The target is leucyl/phenylalanyl-tRNA--protein transferase, an enzyme that attaches leucine or phenylalanine to protein N-termini. The site is an exposed beta strand and the hydrophobic surface beside it, bordered by loops carrying charged residues.

Target sequence: MSARFGPEDLLACYRRGVFPMADSRDDPRLFLVDPDFRGILPLDAFHIPKRLKRRVCQDPYRVSFDTAFTRVVEACGEPHDNRPNTWINSPIVNLYSALHRQGFAHSVECWDGDQLVGGLYGVSLGGAFFGESMFSRATDASKIALVHLAARLIDRGYVLLDAQFHNPHLTQFGLIEISRDAFKARLKAALKVGADFHGGSDGPAPDQSIGMSSSGGVSDSVTPAGMSSYSGSSLSGMIARSGSFTGSGAVQRITQMS

The starting design is an 82-residue minibinder: MEVPILLVSTKTLVKMFEIGKKHGVTLDSDNLKKILEDLEEILSKSDDEEDQQLLEIARFNKDYPEKFKSMLSYAIDEVESR

Structure prediction before any mutation:
């Protein structure tokens, strides 16, 4: 007899280095995937191709964090020409939305005016971030979201960015494939790190999140309509109004030109 | 209310491909879709509970061929190296 699978079970899977997938939009079954080789994006060697670096620095989209989490997950589950099947269904959306409300899942949004044109979401545990899925509806939107994610993770002291499978589209960012045993060893170490997605001196306010602050408190400041305000920071010029880096700030944080 | 949870790992994929090899399936990593279709037919004829779990794994992997290509190819290499 199968047990009920809830948010706590999903977190337990991530802690063990195993992740769930659904078979199709209409199939309620969950498959736990434990690959022998895992794709990771090294945060200490994250690469940004020259063309993309210029594009990011132009700030073609407004970037925010955690302002439209469920919309991002749903957008990642929409079929399109290059992905006729999707493993994201309503049970998956509900599970990740519950993790988001508990402070364990986060999103990056790219906006063109009022239009959500790209984004990604993933799970955050200690110093590990598990990249789940991304979508793009405009040129480079998901890649820009990924650059901003990497900048934020570095800034907040994360040590592991998981991409689950090898993905040739991510090799441009320095994706490497490591063995399952190597991944699980890195994960065990990362789980001891006290990183916080909204932590740090200038952490952005979440819109619908429950207690995402790292500073011994609950982050409860939110700008409506998916916009965030930033607190007064000596990082002016690197941080947009939403509390995220500007494109130039994100690139500088990743390259760390010290 | 209860949902079966099936594990997709190299160990389970190797078991699946070993069954295929015993039934005459040619394990060619350039033809993964056909291999999985042949395995689906073979496993669907079995009443064994483990084989029915492997059937569902074969169906799942067939639905996401690009995501599972590396795992499937690796498991084939393991079977062919024995």
């Amino acid at each position: 007899m199968s047990a009920r699978f809830g948010p706590e079970d999903l977190l337990a899977c991530y802690r063990r280095g195993v992740f769930p997938m659904a078979d199709s939009r209409d199939d309620p079954r969950l498959f736990l995937v434990d690959p022998d080789f895992r794709g990771i994006l090294p945060l200490d060697a994250f690469h940004i191709p020259k063309r993309l670096k210029r594009r990011v620095c132009q700030d073609p989209y407004r970037v925010s964090f955690d302002t439209a989490f469920t919309r991002v997950v749903e957008a990642c589950g929409e079929p399109h020409d290059n992905r006729p099947n999707t493993w994201i269904n309503s049970p998956i959306v509900n599970l990740y939305s519950a993790l988001h409300r508990q402070g364990f899942a986060h999103s990056v949004e790219c906006w063109d005016g009022d239009q959500l044109v790209g984004g990604l979401y993933g799970v955050s545990l200690g110093g590990a971030f598990f990249g789940e899925s991304m979508f793009s509806r405009a040129t480079d939107a998901s890649k820009i979201a990924l650059v901003h994610l990497a900048a934020r993770l570095i800034d907040r002291g994360y040590v592991l960015l998981d991409a689950q499978f090898h993905n040739p589209h991510l090799t441009q960012f320095g994706l490497i494939e490591i063995s399952r045993d190597a991944f699980k060893a890195r994960l065990k170490a990362a789980l001891k790190v006290g990183a916080d997605f909204h932590g740090g001196s200038d952490g952005p306010a979440p819109d619908q999140s429950i207690g995402m602050s790292s500073s011994g408190g609950v982050s409860d400041s939110v700008t409506p309509a998916g916009m965030s305000s930033y607190s007064g920071s000596s990082l002016s010029g690197m941080i947009a109004r939403s509390g995220s880096f500007t494109g130039s700030g994100a690139v500088q944080r990743i390259t760390q030109m010290s | 209310m209860e949902v079966p949870i099936l594990l997709v790992s190299t160990k389970t994929l190797v078991k699946m491909f070993e069954i295929g090899k015993k039934h005459g399936v040619t394990l060619d990593s350039d033809n993964l879709k056909k291999i999985l279709e042949d395995l689906e037919e073979i496993l669907s004829k079995s009443d064994d509970e483990e084989d029915q779990q492997l059937l569902e794994i074969a169906r799942f992997n067939k639905d996401y061929p690009e995501k599972f290509k590396s795992m499937l190819s690796y498991a084939i290499d393991e079977v062919e190296s024995r």

Everything said here about structures and binding comes from computation, with no experiment behind it. Initially, the binder's strand pairs with the target through backbone hydrogen bonds from L6 and V8 to target L30, L32 and D34, while its third and fourth helices cover the neighboring side chains. Mutations are always in the binder, and each variant is made from and compared with the best design so far, called the reference.

The first variant is V8W/F60H. Binder V8 rests against target F31 and V33, and F60, in the third helix, against target M21, D23 and F31. The pair is predicted to be harmful, and no reliable bound arrangement emerges. Tryptophan may crowd the strand, or histidine may be too polar for the patch.

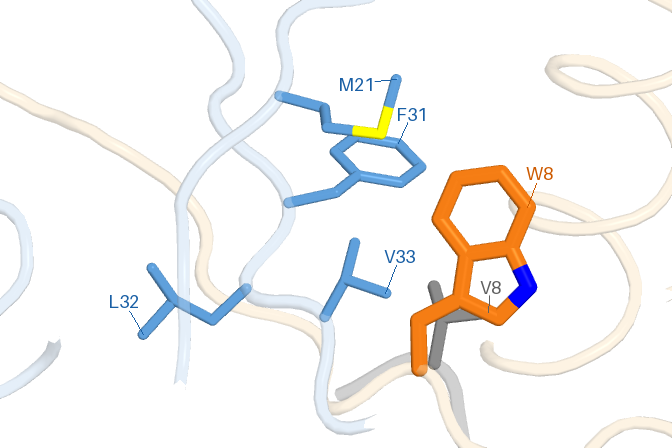
V8W near target M21, F31, L32 and V33, with the old side chain gray, the new one orange and target residues blue. Only one of the repeated predictions is pictured each time, with dashes for its possible hydrogen bonds; some don't hold up in repeat predictions, and the text doesn't count them.

F60A, again on the starting design, removes the ring that covers target M21 and F31. This is also predicted to be harmful, and the binder cannot be placed with confidence. Alanine probably leaves too much of that hydrophobic surface uncovered.

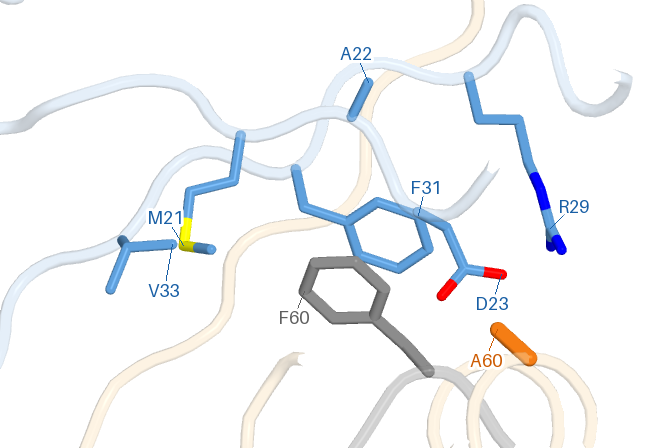
F60A with target M21, D23 and F31 among the surrounding residues.

D63K reverses a charge in the third helix, where the aspartate sits close to the likewise negative target D23. The mutation is predicted to be helpful and becomes the reference. Binder K63 forms a salt bridge with that aspartate, so the likely gain is repulsion turned into attraction.

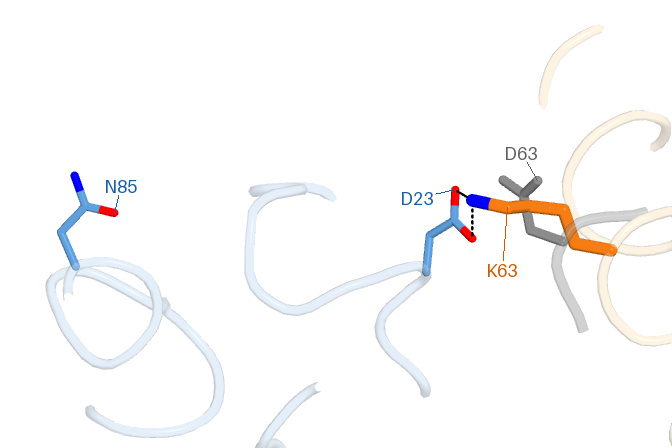
D63K beside target D23 and N85.

In the first helix, T10N replaces a threonine that hydrogen bonds to target D36. It is predicted to be harmless, with no real gain, so the reference stays. Asparagine only grazes target D34, D36 and R180, suggesting that the hydrogen bond contributes little.

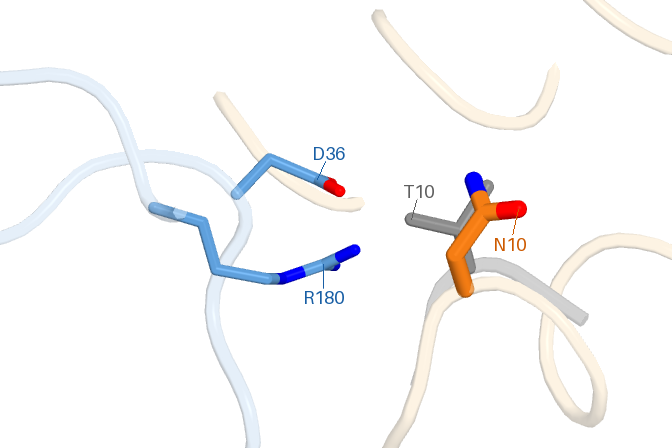
T10N beside target D36 and R180.

I5T/E56Q changes a strand isoleucine lying against target F5 and L32, and a third-helix glutamate salt-bridged to target R29. The combination is predicted to be helpful, and both are carried forward. Threonine keeps those side-chain contacts but loses a backbone hydrogen bond to target M1, while glutamine hydrogen bonds to the arginine. These contacts do not readily explain the gain.

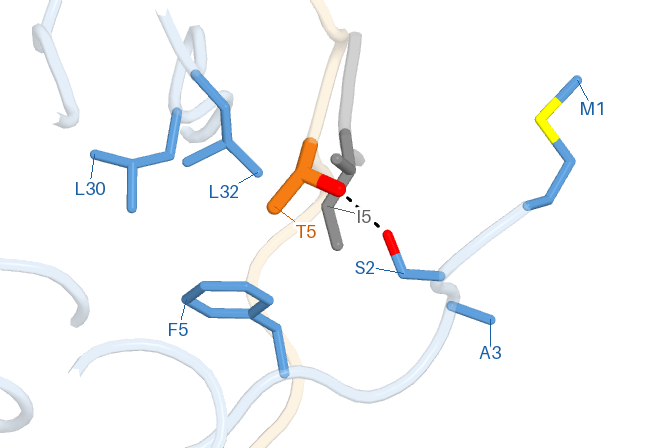
I5T near target F5, L30 and L32.

Q56H then replaces the glutamine bonded to target R29. The swap is predicted to be harmless and is not kept. Histidine leans on target R29 and F31, perhaps making up in packing for the lost hydrogen bond.

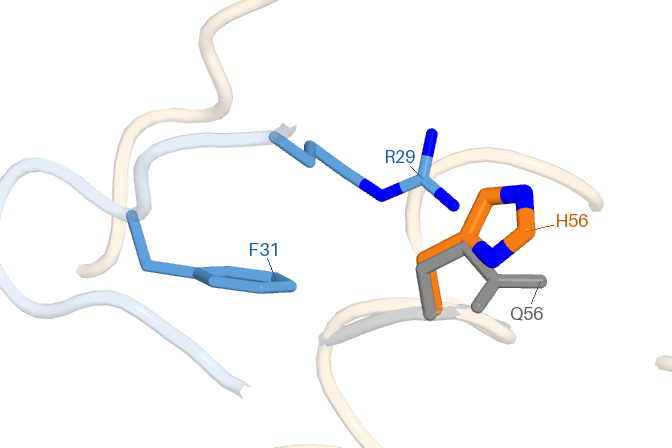
Q56H beside target R29 and F31.

E2D/V3I alters the N-terminal loop, where binder E2 touches target R4 and binder V3 touches target L30. Predicted to be helpful, this variant becomes the reference. Aspartate makes little contact, but isoleucine reaches target F5, L30, P91 and L95, and binder M1 also meets target L95. Better filling of this hydrophobic patch is plausible, though neither mutation is tested alone.

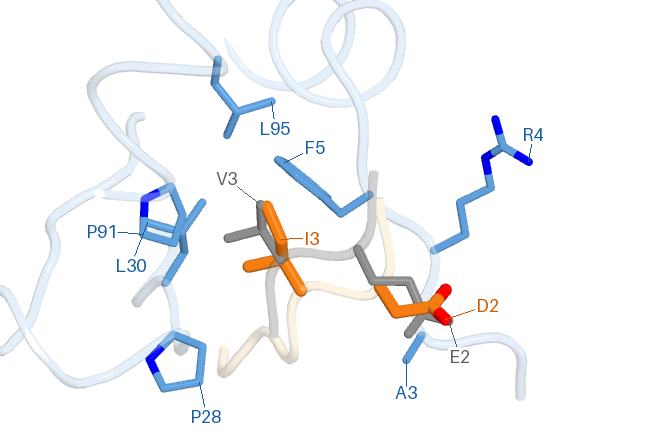
E2D/V3I near target R4, F5, L30, P91 and L95.

I3M/T10N/F68H changes that isoleucine, the threonine bonded to target D36, and a fourth-helix phenylalanine seated on target M21, V33 and F165. The set is predicted to be very harmful, leaving no dependable model of the complex. Since T10N was tolerated earlier and methionine remains hydrophobic, suspicion falls on putting polar histidine in a greasy site.

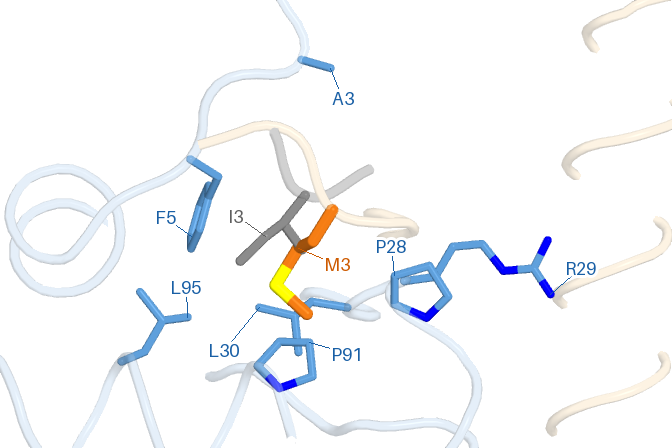
I3M laid onto the earlier design's pose, near target F5, L30, P91 and L95.

F60Y adds a hydroxyl to the ring contacting target M21, D23 and F31. It is predicted to be harmful. Tyrosine gains a hydrogen bond to the backbone of target A22 but loses contact with target M21. The new bond apparently does not repay the lost packing and the cost of taking a hydroxyl out of water.

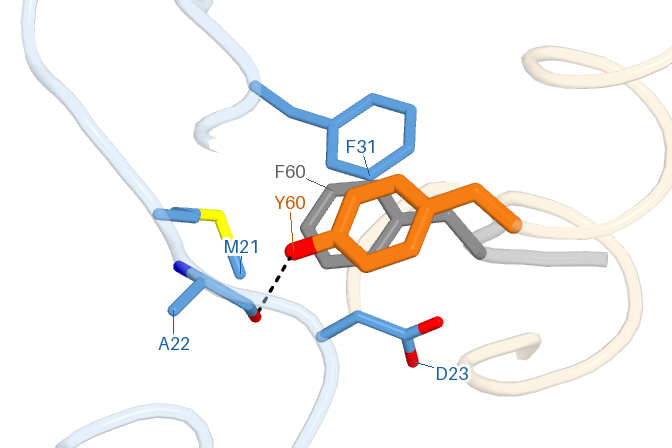
F60Y among target M21, A22, D23 and F31.

F68Y makes the same substitution on the ring facing target M21, V33 and F165. Here it is predicted to be severely harmful. Tyrosine no longer touches target V33, and binder K67 comes away from target M21. This site seems intolerant of polar rings, consistent with the variant containing F68H.

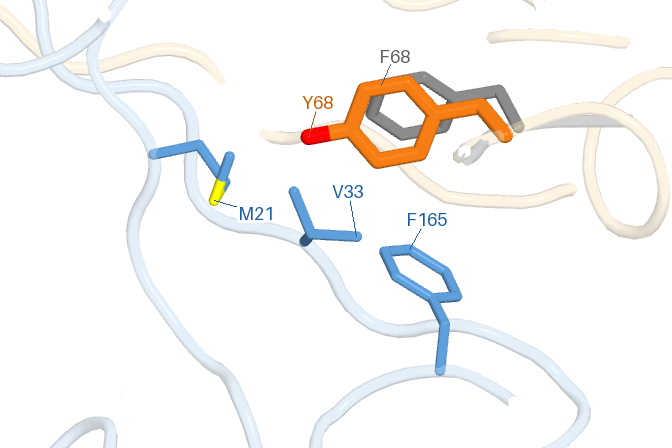
F68Y among target M21, V33 and F165.

Y64I replaces a loop tyrosine that, in the reference, hydrogen bonds to the backbone of target D23. The change is predicted to be harmful. Isoleucine finds no lasting contact, and binder K67 again loses target M21. The position probably needs a side chain that can reach the target loop and bond to it.

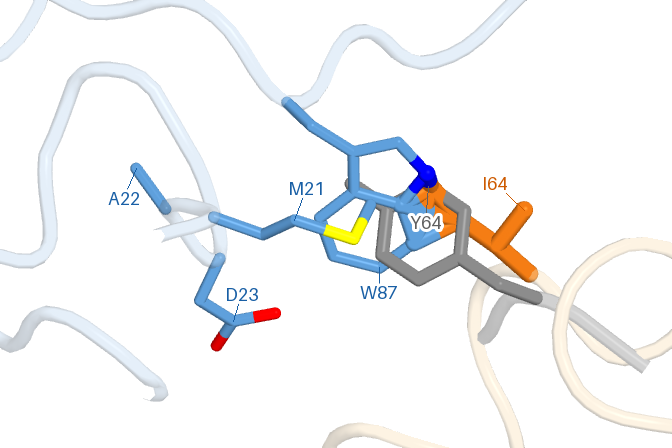
Y64I near target M21, A22, D23 and W87.

I3M now appears alone, replacing the isoleucine against target F5, L30, P91 and L95. It is predicted to be harmless, and the reference keeps isoleucine. Methionine covers the same residues, so either hydrophobic shape seems acceptable. That strengthens the case against F68H in the earlier triple mutation.

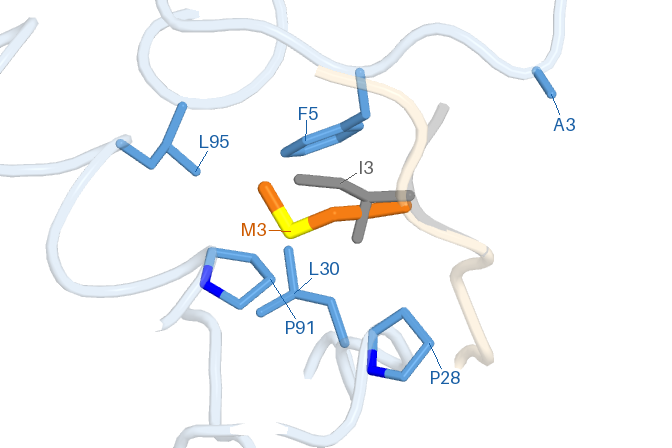
I3M near target F5, L30, P91 and L95.

L6Y puts an aromatic ring on the strand, where leucine lies against target R29 and F31. This is predicted to be helpful and joins the reference. Tyrosine retains those neighbors and the backbone pairing, while binder Y64 gains contact with target D23. A flat ring may fit better against the arginine and phenylalanine.

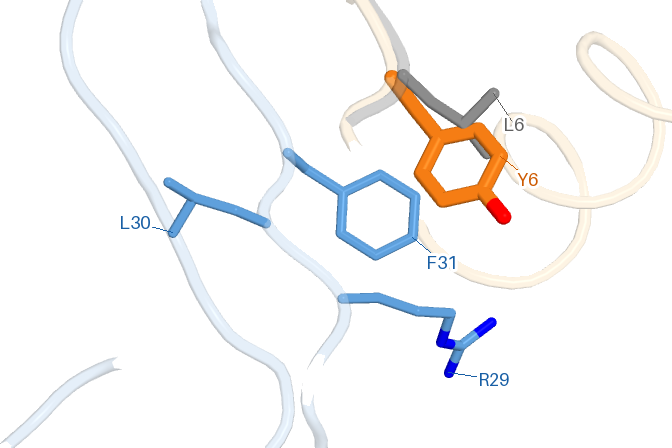
L6Y beside target R29, L30 and F31.

T10Y replaces a threonine that now hydrogen bonds to target D36 and R180. The mutation is predicted to be harmful. Tyrosine only brushes target D34 and R180, and binder F68 loses contact with target M21. Because asparagine gave up hydrogen bonding here without penalty, the bulky ring disturbing other contacts is the likelier cause.

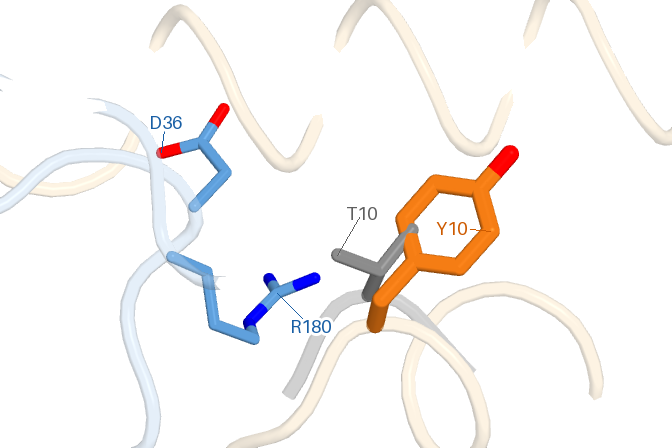
T10Y beside target D36 and R180.

T10N/Y64H/S70K changes the same threonine, the loop tyrosine bonded to target D23, and a fourth-helix serine that scarcely reaches target F37. Together they are predicted to be helpful, and all are kept. Asparagine makes only glancing contact, histidine retains a hydrogen bond to target D23, and lysine lies along target F37 and salt-bridges to target E177. The lysine is an appealing explanation, but no variant isolates it.

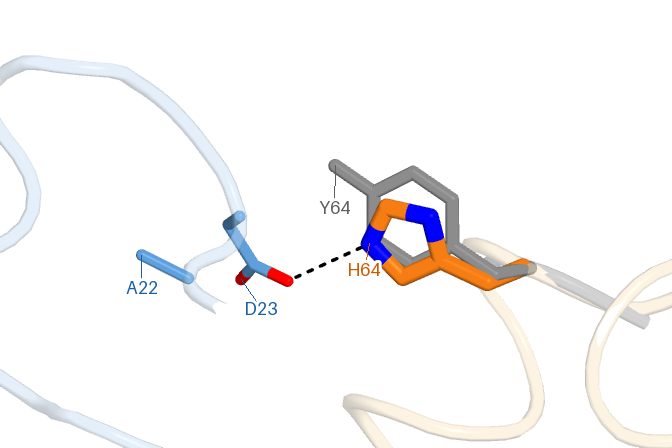
Y64H beside target A22 and D23.

Y6W enlarges the ring resting on target R29 and F31. It is predicted to be strongly harmful. Tryptophan keeps the same partners and backbone bonds, but binder P4 loses target R29 and binder T5 loses target L32. The larger ring may displace its neighbors, although the contacts hardly account for so large an effect.

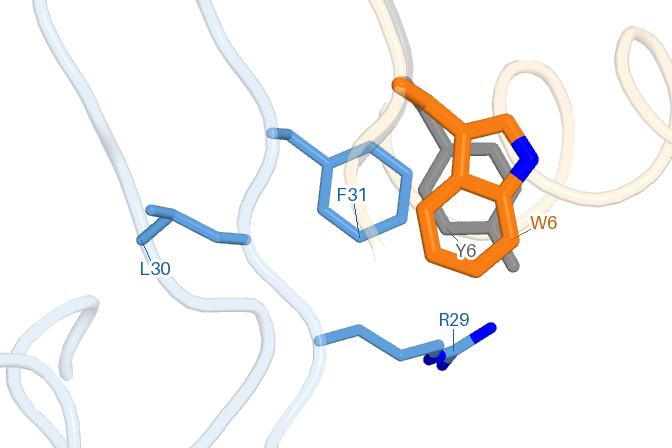
Y6W beside target R29, L30 and F31.

In D2E/Q56K/K67D, the original aspartate skims target R4, the glutamine bonds to target R29, and the lysine lies across target M21 and F165. This variant is predicted to be very harmful. The binder shifts, its E2 and K56 hold no stable contact, and its D67 only grazes target R16. Lysine at 56 may repel target R29, while aspartate at 67 lacks the long hydrocarbon stem that covered the hydrophobic surface.

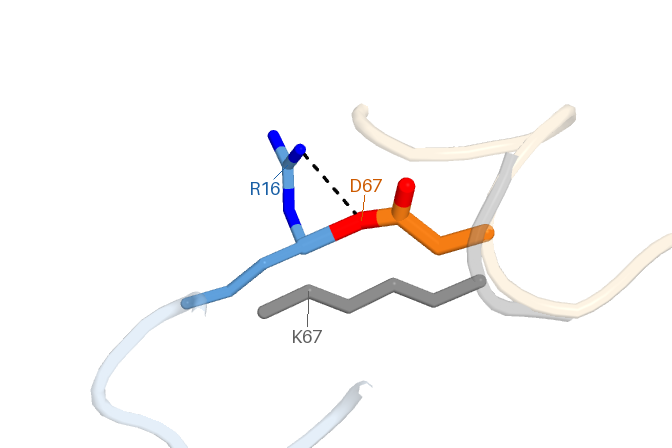
K67D near target R16, with the old binder laid onto the new pose.

Y6M/L7T/N10R replaces the tyrosine on target R29 and F31, a leucine on target L32, and the lightly engaged asparagine. The result is predicted to be harmful. Arginine gains a salt bridge to target D36, but methionine loses target R29 and threonine hardly reaches target L32. Thinner packing along the strand probably outweighs the new charge pair.

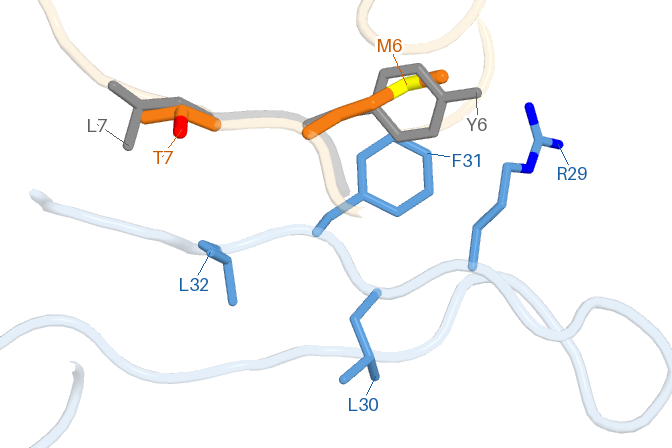
Y6M/L7T along target R29, L30, F31 and L32.

The best design overall carries E2D/V3I/I5T/L6Y/T10N/E56Q/D63K/Y64H/S70K. Its interface is confidently modelled and is predicted to be far better than that of the starting design.

Final sequence: MDIPTYLVSNKTLVKMFEIGKKHGVTLDSDNLKKILEDLEEILSKSDDEEDQQLLQIARFNKKHPEKFKKMLSYAIDEVESR

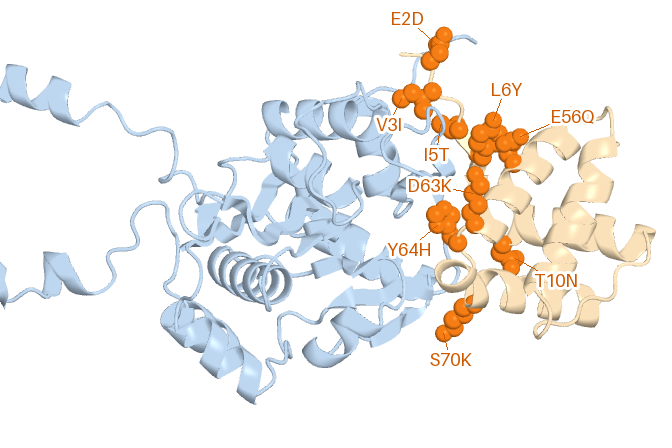
The final complex, with the target pale blue, the binder pale orange and side chains that differ from the start as orange spheres.

Against this target, the predictions favor a binder strand whose backbone pairs with target L30, L32 and D34, supported by closely fitted hydrophobic side chains. Phenylalanines at binder 60 and 68 cover target M21, F31, V33 and F165, assisted by binder V8, M71 and the stem of K67. Tyrosine does best at binder 6, leucine at 7 covers target L32, and isoleucine or methionine at 3 suits the patch around target P91 and L95.

Around the rim, the predictions favor complementary polar groups, most clearly lysine at binder 63 opposite target D23. Lysine at 70 facing target E177, a neutral polar residue at 56 beside target R29, and a hydrogen-bonding ring at 64 also fit. They disfavor polar rings at 60 or 68, alanine at 60, isoleucine at 64, tryptophan at 6 and tyrosine at 10. In these models, a new hydrogen bond or salt bridge is a poor trade when it costs central hydrophobic packing.